Refining a minibinder against a bacterial ferredoxin-type protein

An arginine on a strand of the target brought a positive charge to a site otherwise lined largely by nonpolar side chains. The target was a bacterial 4Fe-4S ferredoxin-type domain-containing protein, and the binder was a 64-residue miniprotein. All structures and binding changes described here came from computation, not experiment.

Target sequence: MSNYAIITDLNRCTGCLACTVACKAINGVDVGNFWIKTLRVGPHPIEGGSGTYPDVEMYFLPVQCQHCENPECVKVCPTEASHVAADGTIQIDKDKCIGCQFCAMACPYGVRYLNEEERVVEKCTLCEQRISQGELPQCVAQCGARARFFGDLDQGVANFEAPAHPDSPGCQYDEMTKTRVKLKDYVEAFTENDIHHLTNKGNDPKIMYLLREGRKWRE

Starting binder sequence: VKVILIKKAKKVFGEDSEETKKFVKLLLTEKYMELFNFLTDYFFTNGRDEEALDLLEEFVEVFI

The predicted pose of the binder on its target:
Amino acid sequence: MSNYAIITDLNRCTGCLACTVACKAINGVDVGNFWIKTLRVGPHPIEGGSGTYPDVEMYFLPVQCQHCENPECVKVCPTEASHVAADGTIQIDKDKCIGCQFCAMACPYGVRYLNEEERVVEKCTLCEQRISQGELPQCVAQCGARARFFGDLDQGVANFEAPAHPDSPGCQYDEMTKTRVKLKDYVEAFTENDIHHLTNKGNDPKIMYLLREGRKWRE
Amino acid sequence: VKVILIKKAKKVFGEDSEETKKFVKLLLTEKYMELFNFLTDYFFTNGRDEEALDLLEEFVEVFI
């Protein structure tokens, strides 16, 4: 049994949207819909600075389905289309989904939407078709800043992996299956206090965000 | 929408710059992935201010 998640090092994220575009390309996400959206957090004053540019800081926050441990979206689904998979990811069975959108209303992060053409709800799947074959999620593979790391929580976050040589968006992801780097070997020492989650409303979000060197996490 | 993006591109790149001309050409010929790659390469090399980020985000939201 696996418990898959992603950690993103926000100190490295540049807001380039490569993860968003790569996700749309591999998963066939329609124009106007997103499985990952990147927010800007800040700017806010640097401690000890003037409180004005350039003495402010901001960071980028890619938000996707958090593949929660206690998912409200699964609890409210009347057909059990929304369910917890064996790998710990949250999935939607298209054959059972009736398009009611109760799950989208229950999600605290707004990461679900109705695909109007197919009349089913969609969201980030953690690239189930790729990870089931031992590949990295496309948003991890295509992050040029090498900010995103994927792994099994049961093996420890420090062992999460990113490609050694990230590809451009839309490129075939060959190099990532051959050579990878672990979070612990690529990112300087960090502690559990540097690891953050989106606001927990009892749903226990699993996706993690690393914000290091005393930088302020969002409220 | 394309007119608004062209105005933003002129503000980011300079009205008569080669970058503005390339942006406009790629947008009007609907080469959106090539335009995305151009924007990200430019911003990686030259940095990003708020106006550059706004241009990138709106382009992706509308055309990608």

That arginine, R40, began in salt bridges with the binder's D54 and E57, both on its fourth helix. The binder's M33, F36, L56 and V60 covered a nonpolar patch formed by the target's C16, L17, A18 and V21. Each step mutated the working design, meaning the best one so far, and was judged against it.

Step 1 made R48E/D54E/L56H, and the short version was that binding likely worsened. The binder's loop residue R48 had rested against the target's T14 and hydrogen-bonded to its backbone, while L56 had covered the target's C16 and L17. The mutant could not be placed reliably on the target, so its contacts were unknown. Reversing a charge or making a nonpolar contact more polar could each have hurt. The mutations were dropped.

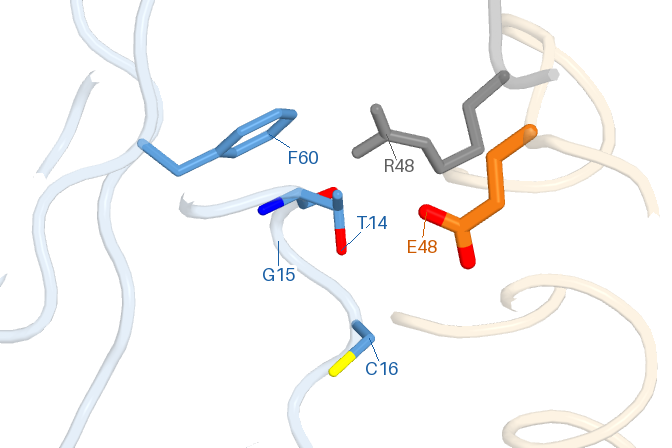
R48E beside the target's T14, G15, C16 and F60, with the old side chain gray, the new one orange and target residues blue. Only one of the repeated predictions is pictured each time, with dashes for its possible hydrogen bonds; the description keeps to bonds found in a majority of the models.

Under F36M/T40V/E57M, in step 2, the predicted interface became weaker. On the binder's third helix, F36 had lain across the target's L17, A18 and V21, whereas T40 had only grazed C16. No dependable complex emerged. The set removed both an aromatic ring and an acidic partner for the target's R40, so neither loss could be singled out, and it was discarded.

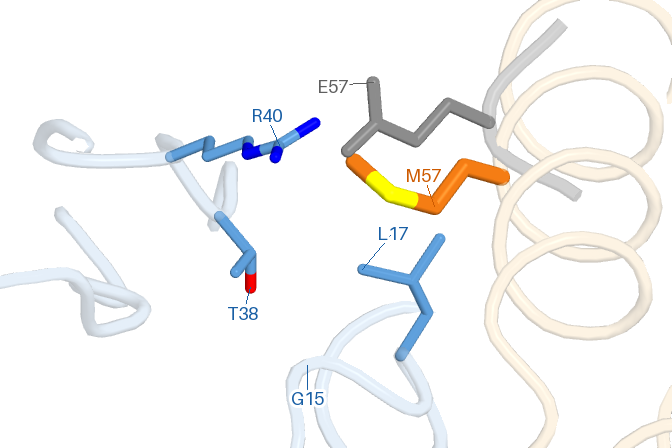
E57M near the target's G15, L17, T38 and R40.

Where E57D was made alone, in step 3, predicted affinity slipped, and the binder's placement became uncertain. Aspartate keeps the charge of glutamate but is one carbon shorter. This suggested that the salt bridge to the target's R40 depended on reach as well as charge. E57 stayed.

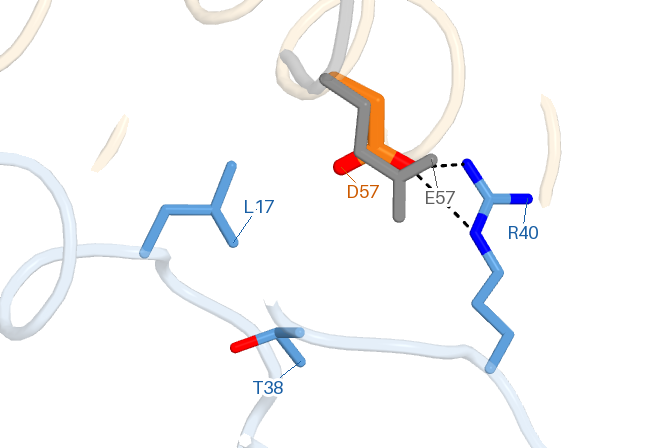
E57D with the target's L17, T38 and R40.

In step 4, the F36L/R48K/E61D form was predicted to grip the target far less tightly. The binder's E61, on the fourth helix, had touched the target's F34 and formed a salt bridge with K37. Each mutation preserved broad chemical character but shrank the side chain, and the model found no convincing arrangement. Similar chemistry apparently did not guarantee a similar fit, and all three were rejected.

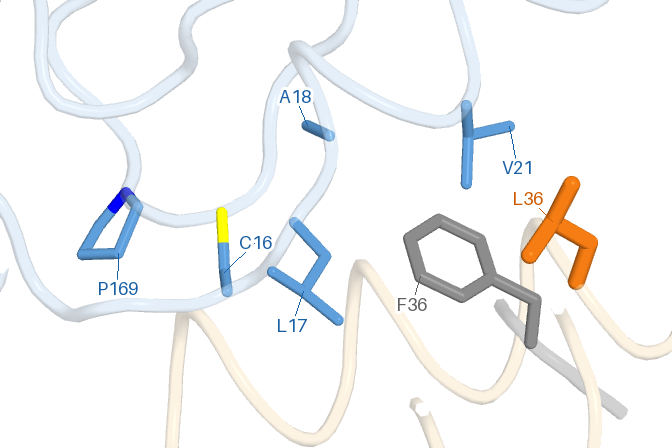
F36L beside the target's C16, L17, A18, V21 and P169.

The L53I mutant of step 5 was expected to bind about as well as the working design. From the fourth helix, either side chain lay against the target's R40 and F60. This spot seemed indifferent to where a nonpolar side chain of that size branched. With nothing gained, L53 was retained.

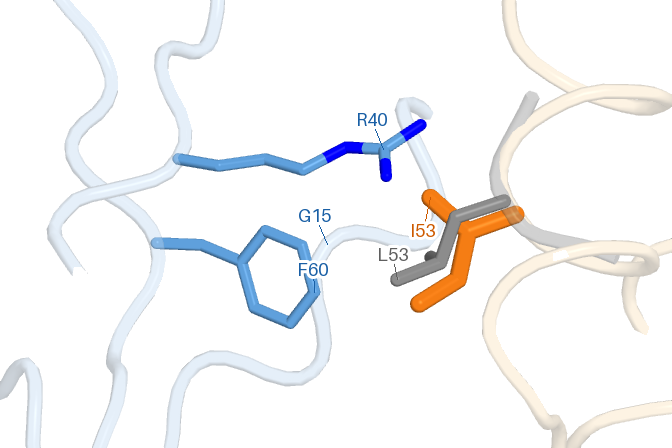
L53I among the target's G15, R40 and F60.

The predicted outcome of K8M/L56Y/I64V, in step 6, was a loss of engagement. The binder's K8, on the first helix, had made no lasting contact. Its terminal I64 had leaned on the target's V21 and K24, with a backbone hydrogen bond to K24. Tyrosine may have crowded the target's C16 and L17, or valine may have covered too little, but no reliable structure was available to check. The starting sequence remained the working design.

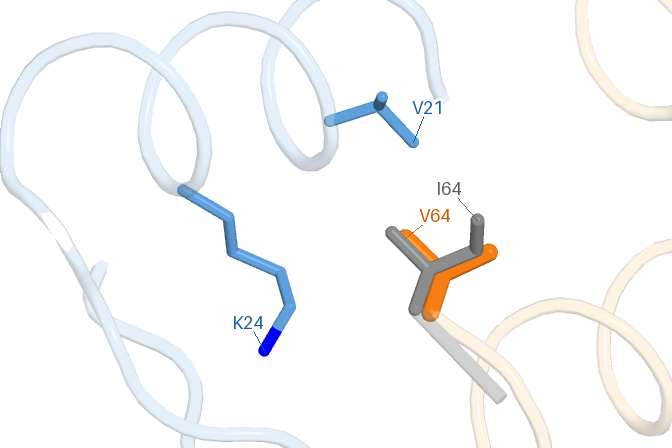
I64V next to the target's V21 and K24.

Step 7 made I64F, and in short, binding likely improved. Phenylalanine kept the same partners, the target's V21 and K24, and the same backbone hydrogen bond, so the contacts alone did not explain the gain. A broad ring plausibly covered the valine and the hydrocarbon stem of the lysine more fully. I64F entered the working design.

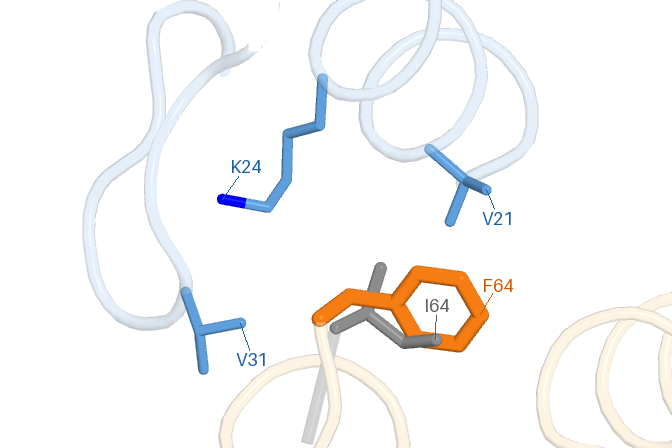
I64F with the target's V21, K24 and V31.

Under F36I/L53E/D54Y, in step 8, the modelled interface became much weaker, with no trustworthy placement. The binder gave up its ring over the target's L17, A18 and V21, put a charge where leucine had met the target's F60, and lost the D54 salt bridge. Any of these might have contributed, and none was kept.

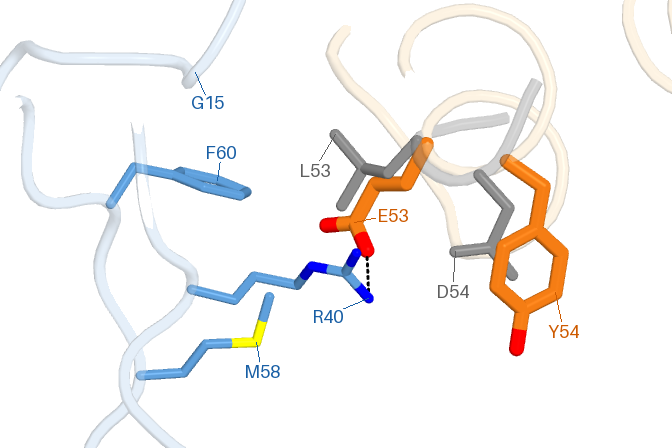
L53E and D54Y near the target's G15, R40, M58 and F60.

Where D54N was made, in step 9, predicted affinity was essentially preserved. The salt bridge to the target's R40 became a hydrogen bond from a neutral amide of similar size. Charge at binder position 54 thus appeared dispensable, at least with E57 still present. The working design kept D54.

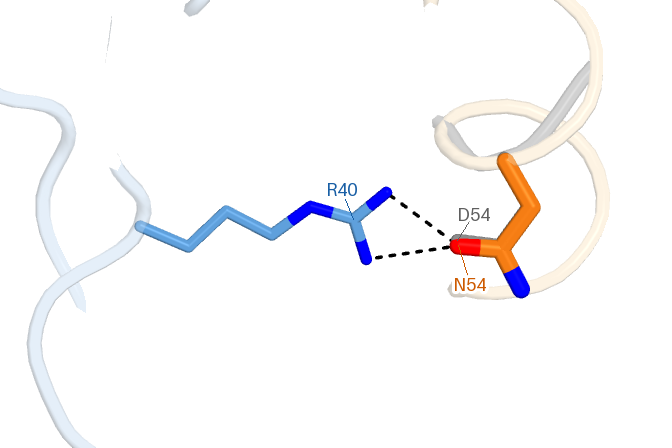
D54N and the target's R40.

The R48S/E61W/F64W form, in step 10, had a far looser predicted grip. In the working design, the binder's E61 still touched the target's F34, though it no longer bridged to K37. Two bulky tryptophans may have crowded this end of the site, while serine may have fallen short of the target's T14. The complex was too uncertain to tell, and the set was dropped.

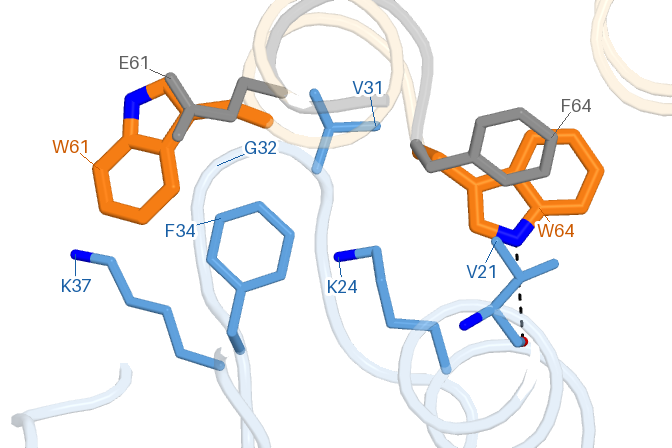
F64W and E61W beside the target's V21, K24, V31, G32, F34 and K37.

The F44Y/L56E/E61V mutant of step 11 was expected to bind less avidly than the working design. On the binder's third helix, Y44 met the target's P169 as F44 had, and on the fourth, V61 still met F34. E56, however, only brushed the target's C16 and L17, and the binder's R48 shifted toward C16 while hydrogen-bonding differently to T14. Replacing nonpolar cover with a charge at position 56 was a plausible cause, though it was not isolated. These mutations were discarded.

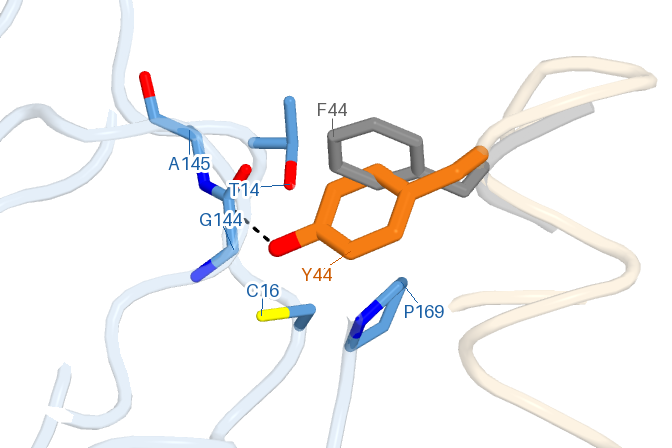
F44Y with the target's T14, C16, G144, A145 and P169.

For R48L/D54I/E57S, in step 12, the computed outcome was a large loss of engagement, and the binding geometry was unresolved. The set removed the binder's hydrogen-bonding arginine near the target's T14 and both acids facing R40. Leaving that target arginine without a countercharge was probably costly, given step 3. The working design was unchanged.

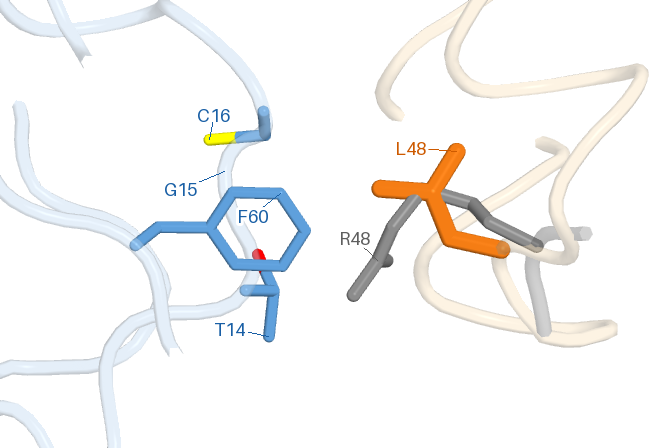
R48L near the target's T14, G15, C16 and F60.

Step 13 made R48F/D54N/L56I, and the short version was that binding likely improved greatly. F48 gave up the arginine's hydrogen bond but lay against both T14 and C16 of the target. N54 hydrogen-bonded to the target's R40, and I56 kept L17 while releasing C16. The binder's F44 also reached C16, and its L53 traded contact with R40 for G15. Since D54N alone had been neutral, the gain probably involved better nonpolar fit from R48F, L56I or their combination. All three were carried forward.

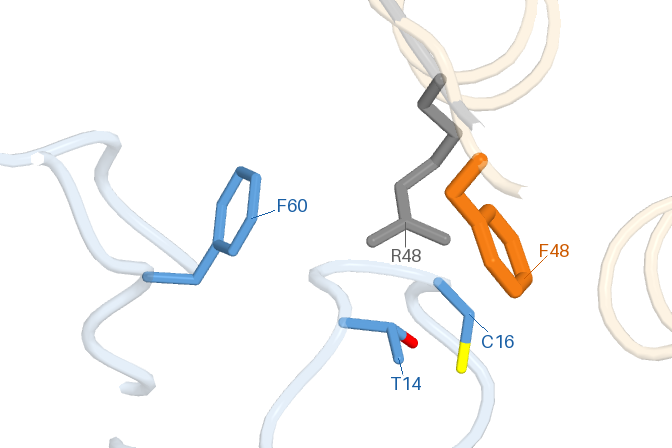
R48F beside the target's T14, C16 and F60.

Under F48I, in step 14, the predicted interface became weaker. Isoleucine still touched the target's T14 and C16, so no partner was lost. Nonpolar character alone seemed insufficient, and the larger, flatter ring probably fitted this target loop better. F48 stayed.

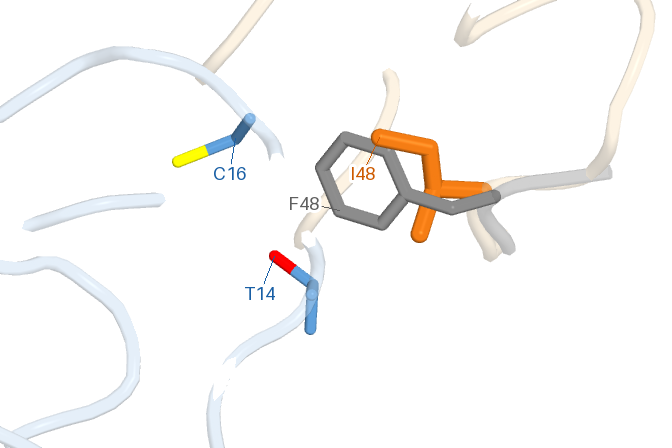
F48I with the target's T14 and C16.

Where F36L/I56A/F64W was made, in step 15, predicted affinity fell sharply, and no credible complex was obtained. Two side chains over the target's L17 shrank. Tryptophan also replaced F64, which by then had an additional backbone hydrogen bond to the target's G32. Lost cover and crowding were both possible explanations, and the set was rejected.

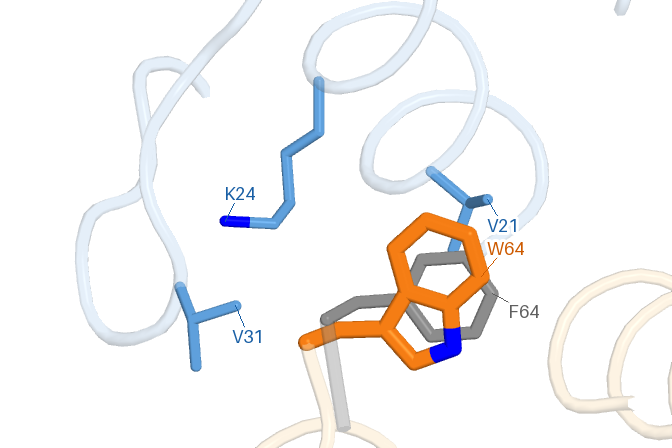
F64W next to the target's V21, K24 and V31.

The best design was therefore that of step 13, carrying R48F/D54N/L56I/I64F. Its interface was modelled with confidence, and its predicted binding was far better than that of the start.

Final binder sequence: VKVILIKKAKKVFGEDSEETKKFVKLLLTEKYMELFNFLTDYFFTNGFDEEALNLIEEFVEVFF

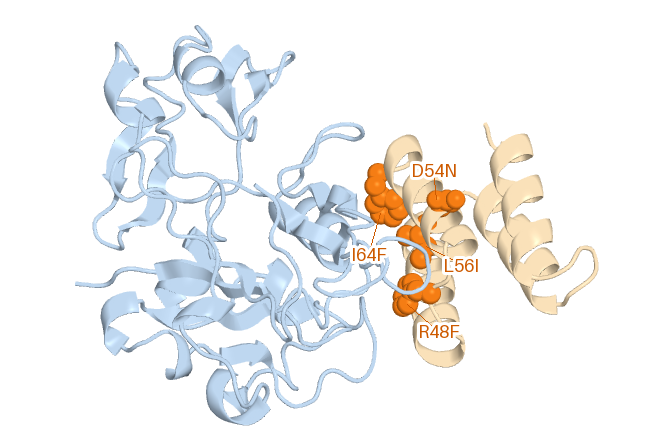
The whole final complex, with the target pale blue, the binder pale orange and the side chains that differ from the start as orange spheres.

Overall, the predictions favored a broad nonpolar face with a phenylalanine at each end: binder position 48 against the target's T14 and C16, and position 64 against V21 and K24. Between them, the binder's M33, F36, I56 and V60 covered the target's L17, A18 and V21, while F44 met C16, G144 and A145. Binder position 53, beside the target's F60, accepted leucine or isoleucine. The target's R40 was best served by a full-length glutamate at binder position 57, with aspartate or asparagine at 54.

The clearest things to avoid were aspartate at binder position 57 and isoleucine in place of F48. The predictions also disfavored replacing F36, putting polar or very small residues at 56, altering E61 and using tryptophan at 64, although those warnings rested only on combined mutations.